A minibinder for a Comamonadaceae response regulator

The binder covered a largely helical surface of a response regulator from Comamonadaceae. That surface was formed by a helix near the start of the chain, a nearby loop running into another helix, and a helix near the far end. All structures and outcomes described here were computed, so they are predictions of binding and not measurements.

The target sequence, possibly one domain of the protein, was: MGQRIFVKVVGFTDVERHALNTVFRLSDSREVSYCLWMPDAPEAPRLALFDGLSYEAPVELESPHLAGMRIIWVGPSGPASAWRTFQRPIAWTEIVAAMDQLFAPDPLDFDLGFGEDTTLPPPADDAHPKRALIASPDRDERLYLRARLALANMTQADEAETGAQALELARQHEYDVALVDFHLPDVEGWAFLKELKQARPPIPHLIVTKSGTSLADSVRGWLSGAQAFLPKPPHPGKLQRLLRRV

The starting minibinder, 91 residues long, was: GHGDEEDEDEEEEELEELFEELIELLEAFEESGDYEDARAIVKILAKIRKYMDTEMLMFIIDAVLEILEKNQNNKEAEKLYDEIIYYFENQ

Co-folded model of the target and the binder:
Amino acid sequence: MGQRIFVKVVGFTDVERHALNTVFRLSDSREVSYCLWMPDAPEAPRLALFDGLSYEAPVELESPHLAGMRIIWVGPSGPASAWRTFQRPIAWTEIVAAMDQLFAPDPLDFDLGFGEDTTLPPPADDAHPKRALIASPDRDERLYLRARLALANMTQADEAETGAQALELARQHEYDVALVDFHLPDVEGWAFLKELKQARPPIPHLIVTKSGTSLADSVRGWLSGAQAFLPKPPHPGKLQRLLRRV
Amino acid sequence: GHGDEEDEDEEEEELEELFEELIELLEAFEESGDYEDARAIVKILAKIRKYMDTEMLMFIIDAVLEILEKNQNNKEAEKLYDEIIYYFENQ
């Protein structure tokens, strides 16, 4: 059975607390799941989530039972002791992803990377180096994506400027991830994604960039085998989270 | 000749239709912000959630709730949370 993590929640509106509870309930099938801490819970809370705009936050922040507890803060004026700070509007998926960094099964000393260790990537967990495909007609986008891949220790990246070039490269090499611009000059984007998903050898991770990305695009992209549809340029934090799964 | 296609193709077509309906509702809701569209989205998500990973479900739910909150429709957003719990637990 998995591990259940109790989260103390301070503040938030009734609407936001219901959203949080829903997101936690959706985690029930995972190896690590989250639930709201209540005073009668069988375990102490392992994490505190604070609404910085709430009436309770200043008082609860000084509570001695928070000693040693990690704090996630939402809103302005977060204390220096907060492990992570988020702003409204709340992206609950990013809050859960932050919790996963603390409690994911076998995190391999992830706690040591929590600070802003700017010397952080020592170069090499290179036991099996990953290979990336970048498909974009825009040289600046390809340079940006190559830099982001290098920060994720994926220094082997091939570039294509067209859909035909990308498909040819995908036939010739095994790629662990493809980062593709939806608007390639020679192909229709949805048809191209379907072809790329059917590539042999298969590319297990597919991330798409598109101007004007919408919710509908994200769902349709997922149906086409993409892990994400991101705006241009993609947000570095979101991109790094996706690349960590490669 | 070979026989006809199996009934599995009909199941895939029904699933594809539900996903297309979801896409259309997401497009409509992004423009409208209407609770009726949000409610319809939740009903479809409950039907198809076993075919989606949890992270995609959370992403969609977050986005729908964010749009409702931006429209200052707190009562309808609160009601939507209750409906999400109801439909997902009664699958």

At the outset, the binder's first helix lay along the target's S214 to L223 stretch. Its third helix shared that stretch and also reached target A19 to S27, W92 and T93, while its fourth followed target V15 to L26. Each variant was made from, and compared with, the best design so far, called the baseline. Replacements always refer to binder positions.

Replacing E with V at position 30 sharply decreased predicted affinity. In the first helix, E30 had rested against target S214 and L215 and hydrogen bonded to the L215 backbone. The model could not place the variant reliably, so its contacts are unknown. Valine is short and has no side-chain acceptor, which suggests that the backbone bond helped locate the binder.

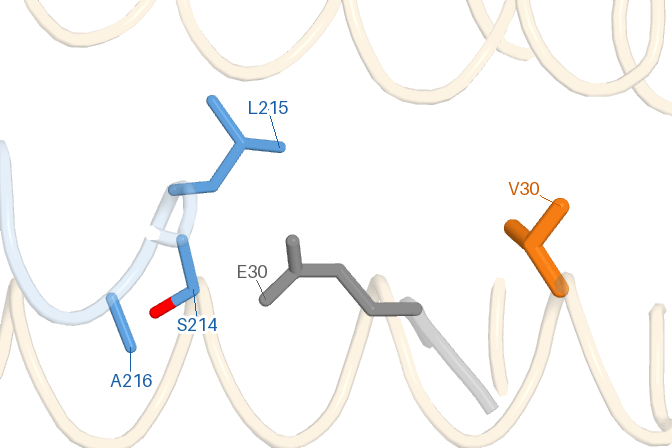
E to V at position 30, overlaid on the earlier pose by target S214, L215 and A216, with the old side chain gray, the new one orange and target residues blue. Here and below, any dashes link polar atoms that lie close in one sampled model; some don't hold up in repeat predictions, and the text doesn't count them.

With Y to P at position 81, the modelled interaction got stronger. This fourth-helix tyrosine had covered target V15, H18 and A19 and hydrogen bonded to the V15 backbone, whereas proline met only H18. Meanwhile binder D62 gained contact with target V23 and T93, and binder L65 with target T22. Removing the bulky ring may have let the third helix settle closer. This variant became the baseline.

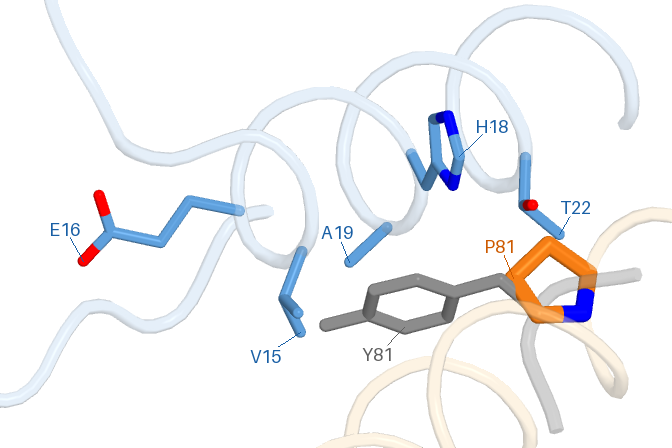
Y to P at position 81, with target V15, E16, H18, A19 and T22.

The pair E to F at position 30 and D to I at position 62 was predicted to be very harmful. In the baseline, E30 hydrogen bonded to the backbone of target L215 and A216. D62, in the third helix, sat among target V23, A91, W92 and T93, bonding to the backbone of the last two and to the T93 side chain. No trustworthy pose emerged for the variant. Both replacements removed a carboxylate suited to accepting backbone hydrogen bonds, but their effects could not be separated.

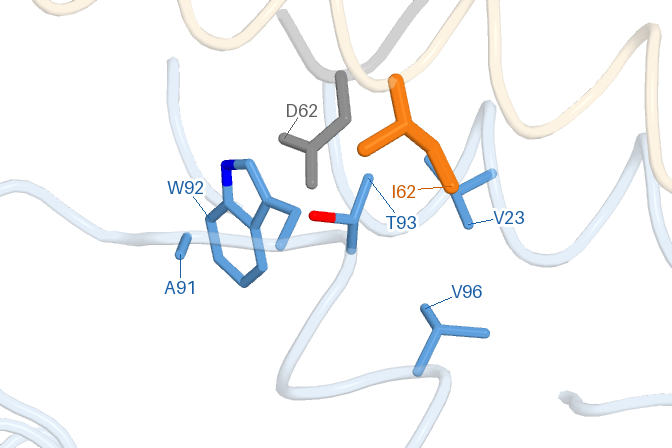
D to I at position 62, with target V23, A91, W92, T93 and V96.

Combining I to A at position 23 with E to D at position 89 made binding far less likely, by the model. Alanine in the first helix still touched target R220, as isoleucine had. At the end of the fourth helix, however, the salt bridge from E89 to target R25 dwindled to a faint contact. Binder E27 gained a salt bridge with R220, while contacts with target V15 and V23 were lost. The shorter acid probably lacked reach, though the smaller hydrophobic side chain could also have contributed.

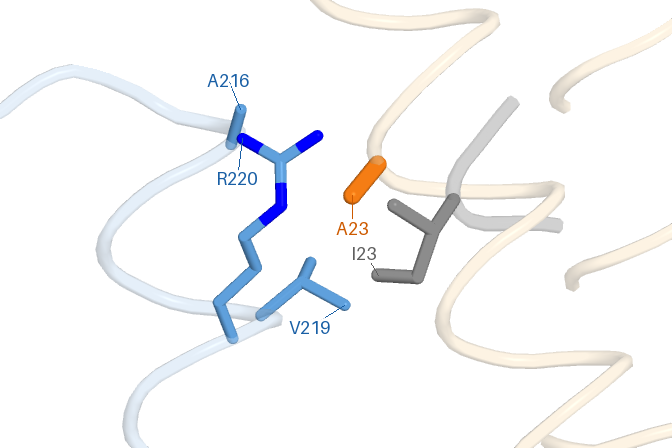
I to A at position 23, with target A216, V219 and R220.

Predicted affinity decreased with L to G at position 65. This third-helix leucine had lain against target A19 and T22, and glycine made no lasting contact. Binder I61 also left target L26, and binder D62 lost V23 and its bond to the T93 backbone. Losing the side chain probably loosened this part of the helix.

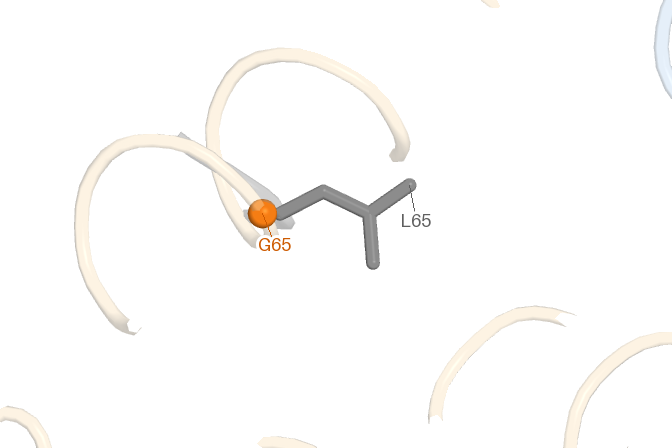
L to G at position 65, with the old binder overlaid on the new pose and no target residue near enough to draw.

Changing L to M at position 26 was computed to be unfavorable. Methionine reached the same target residues from the first helix, L215, A216 and V219. Yet the bonds from binder E30 to the A216 backbone and from binder D62 to the T93 backbone disappeared. Branched leucine may have set the spacing better than flexible methionine.

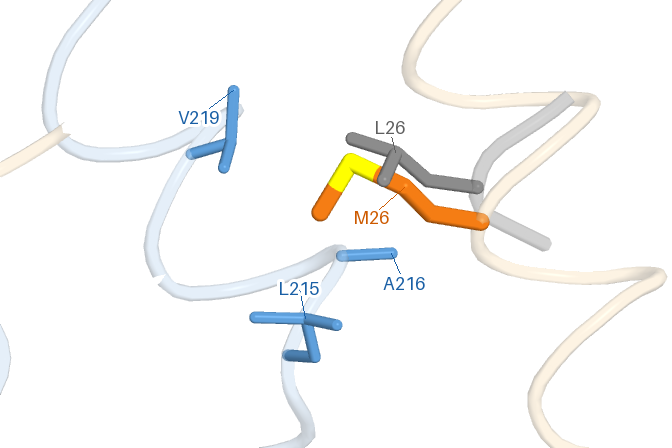
L to M at position 26, with target L215, A216 and V219.

The replacement of I by F at position 60 weakened the modelled interaction. Isoleucine in the third helix had touched target V219, and the ring extended this to L215 and S218. Although some contacts appeared elsewhere, binder L26 lost V219, F59 lost S218, and E30 lost its bond to A216. The ring seems to have crowded out its neighbors.

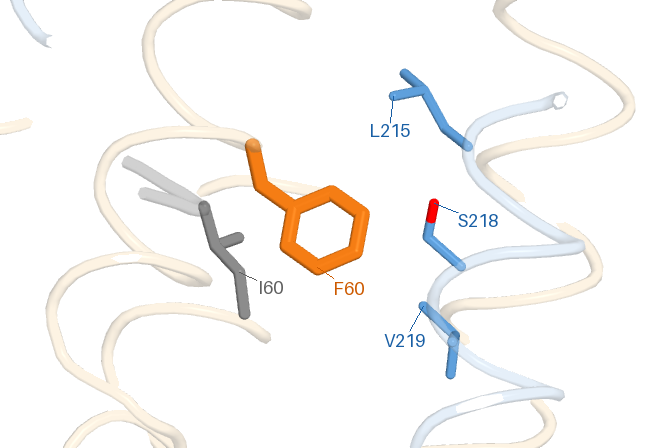
I to F at position 60, with target L215, S218 and V219.

L to A at position 65 was predicted to be harmful. Like glycine, alanine held neither target A19 nor T22, and binder I61 and D62 again lost target L26 and V23. Because alanine favors helices, glycine's flexibility could not explain both results. The missing hydrophobic reach of leucine was the likelier cause.

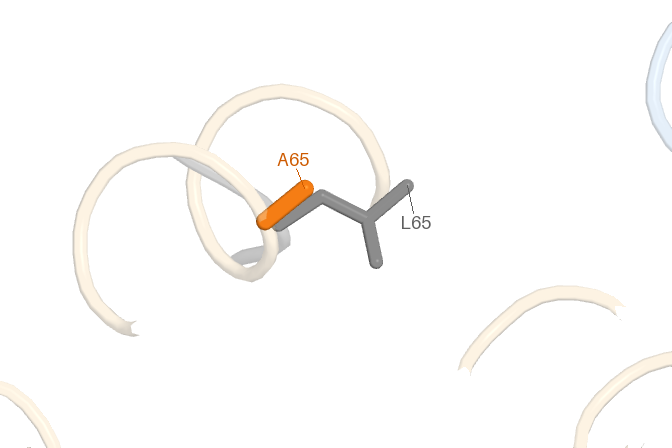
L to A at position 65, with the old binder overlaid on the new pose and no target residue within drawing range.

A variant with L to P at position 65 and I to Y at position 85 was less likely to bind, by the model. Proline also failed to keep hold of target A19 and T22. In the fourth helix, I85 had rested against target R25, whereas tyrosine only grazed H18, N21, T22 and R25. The result agreed with the other losses of L65, so the tyrosine's own effect remained unknown.

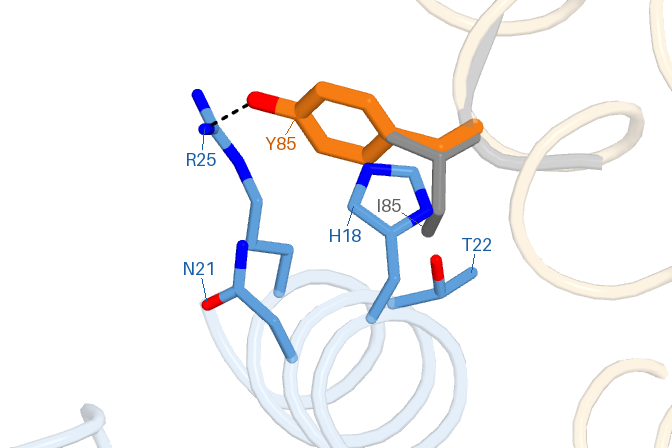
I to Y at position 85, with target H18, N21, T22 and R25 and the old binder overlaid on the new pose.

Together, L to D at position 22 and E to A at position 78 greatly decreased predicted affinity. L22, in the first helix, had only brushed target V219, and aspartate made no stable contact. E78, in the fourth, had lain against target V15 and H18, close to the like charge of D14. Alanine removed that charge but kept just a trace of the V15 contact. The pose shifted, and binder F59 lost target L215 and S218. A charge among the first helix's hydrophobic residues may have been disruptive, but neither replacement was tested alone.

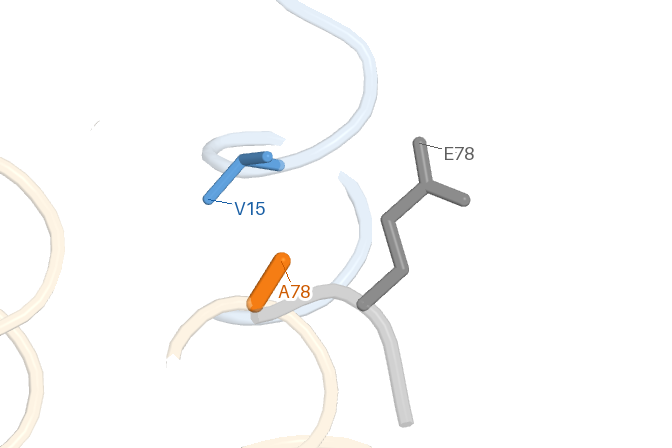
E to A at position 78, with target V15 and the old binder overlaid on the new pose.

For L to F at position 57, the modelled interaction was weaker. The ring turned a marginal third-helix contact with target L26 into a firm one. However, binder M58 and I61 both lost that same leucine, and binder T54 lost target R30. As at position 60, added bulk apparently came at the expense of existing packing.

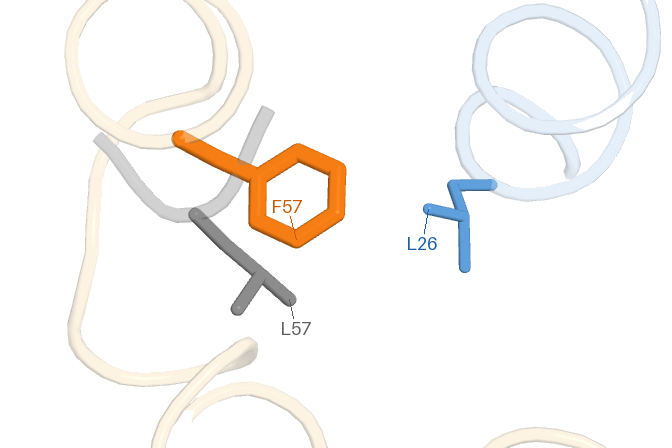
L to F at position 57, with target L26.

Replacing T with I at position 54 increased predicted affinity. Near the start of the third helix, threonine had hydrogen bonded to target S29 and touched R30. Isoleucine gave up the bond and kept R30. Its hydrocarbon may have suited the aliphatic part of the arginine, although the contacts did not clearly explain the gain. The baseline now carried both P81 and I54.

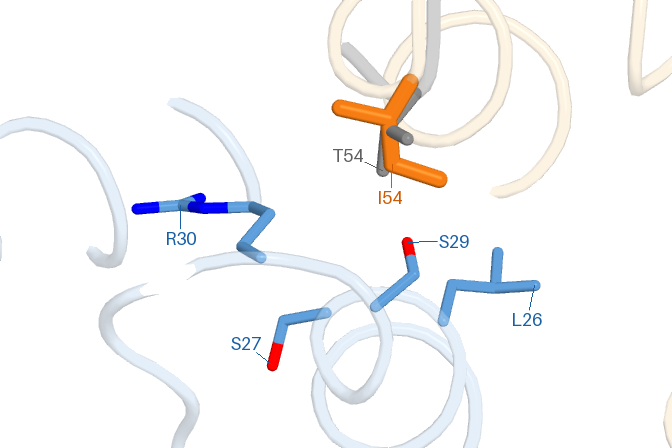
T to I at position 54, with target L26, S27, S29 and R30.

F to Y at position 88 was computed to be strongly unfavorable. Both rings met target L26 from the fourth helix, and no other contact changed, so the contacts did not account for the drop. One possibility is that the added hydroxyl lay in a nonpolar setting without a partner.

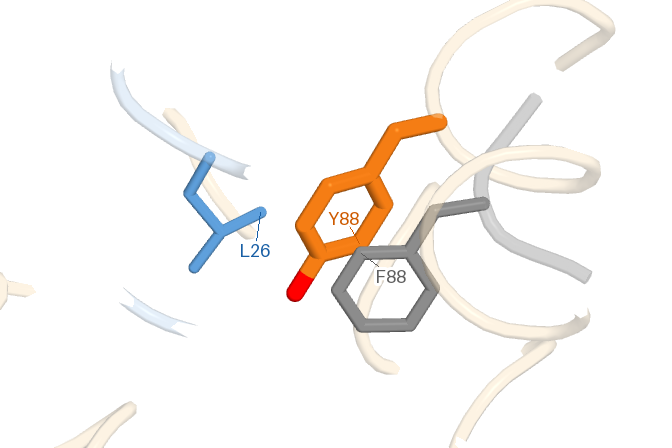
F to Y at position 88, with target L26.

With P to L at position 81, predicted affinity fell steeply. Leucine left target H18 for V15 and A19, both of which the original tyrosine had touched. Elsewhere, binder E30 lost its bond to target A216, I54 lost R30, and M58 lost S27. Tyrosine and leucine both fared worse than proline, suggesting that a larger side chain here disturbed the seating of the whole binder.

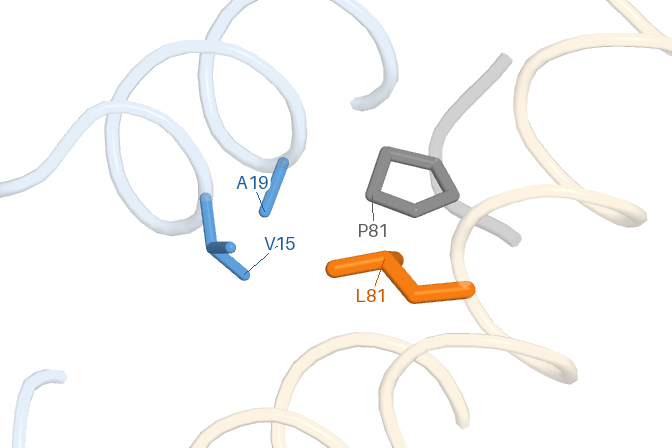
P to L at position 81, with target V15 and A19 and the old binder overlaid on the new pose.

Pairing M to I at position 58 with D to S at position 62 weakened the modelled interaction. Third-helix M58 had spanned target L26 and S27, while isoleucine reached only L26. Serine kept a contact with target W92 but none of aspartate's hydrogen bonds. Those bonds were a plausible cost, though either shorter side chain could have been responsible.

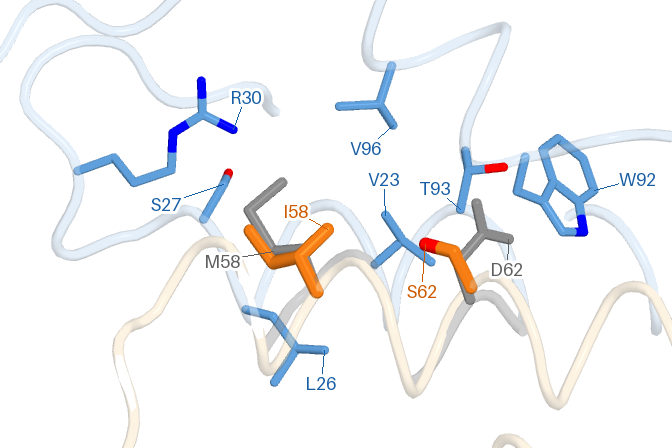
D to S at position 62 and M to I at position 58, with target V23, L26, S27, R30, W92, T93 and V96.

The combination of E to D at position 55 and E to L at position 66 was predicted to be helpful. Both third-helix glutamates had been at the fringe of the interface, E55 by target R30 and E66 by P89 and I90. Aspartate formed a salt bridge with R30, and leucine settled against the nonpolar ring of P89. Binder I23 also gained target L223, while D53 lost a hydrogen bond to W222. Both replacements made chemical sense, and neither could be credited alone. They joined P81 and I54 in the baseline.

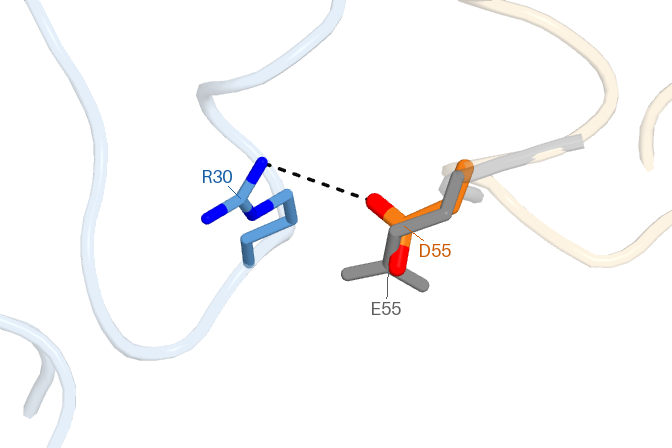
E to D at position 55, with target R30.

I to M at position 54, together with M to A at position 58, made the modelled interaction much weaker. Where I54 had touched only target R30, methionine also spread over V23, L26, S27 and V96. Alanine gave up M58's hold on L26, S27 and V96, merely skimming V23 and T93. Binder D62 lost its hydrogen bonds to target T93. The new methionine seemed to fill the vacated space without preserving the geometry around it.

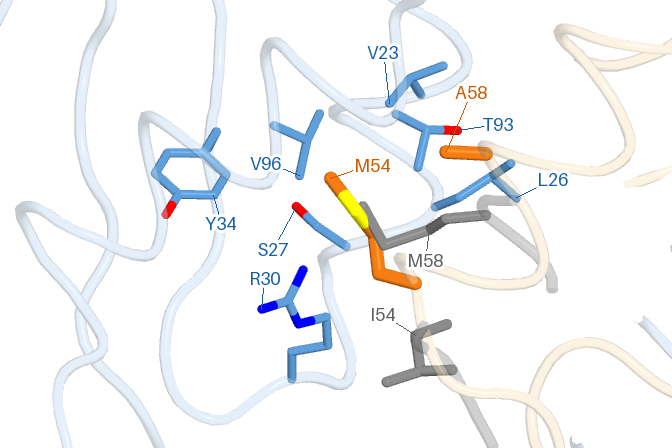
I to M at position 54 and M to A at position 58, with target V23, L26, S27, R30, Y34, T93 and V96.

Changing D to Y at position 82 left the binder far less likely to bind, by the model. The fourth-helix aspartate had made no persistent target contact, while tyrosine lay against target H18 and hydrogen bonded to it. The backbone of binder P81 gained a bond to target T22, and binder E69 lost V15. These changes did not explain so large a decline.

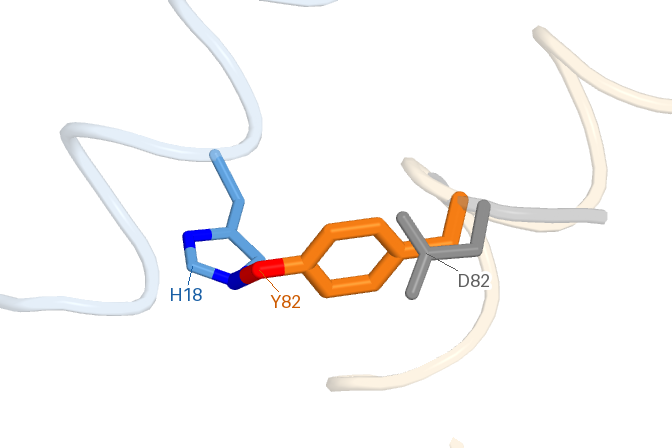
D to Y at position 82, with target H18.

The best design overall carried Y to P at position 81, T to I at position 54, E to D at position 55 and E to L at position 66. Its predicted binding was far better than the start's, and its interface was modelled with confidence.

Its sequence was: GHGDEEDEDEEEEELEELFEELIELLEAFEESGDYEDARAIVKILAKIRKYMDIDMLMFIIDAVLLILEKNQNNKEAEKLPDEIIYYFENQ

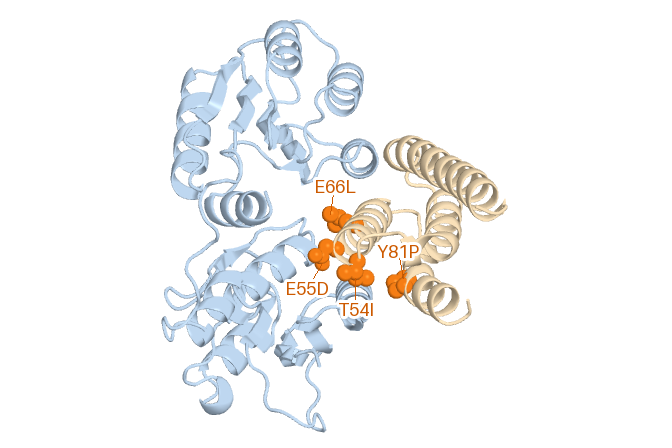
The final complex, with the target pale blue, the binder pale orange and the side chains that differ from the start as orange spheres.

For this target, the predictions favored acids at binder positions 30 and 62, facing the backbone of target L215 and A216 and of W92 and T93, although D62 was only ever replaced alongside another residue. Between and around them, they favored closely fitted hydrophobic side chains: binder L26 and I60 at target V219, L65 across target A19 and T22, and F88 against target L26. Compact proline was preferred at position 81 and isoleucine over threonine at 54. Paired replacements gave less certain support for binder M58, for L66 at target P89, and for salt bridges from binder D55 and E89 to target R30 and R25. The predictions argued against stripping away those acids, shortening L65, adding a hydroxyl to F88, or placing bulkier side chains at 57, 60, 81 or 82, even when these made new contacts.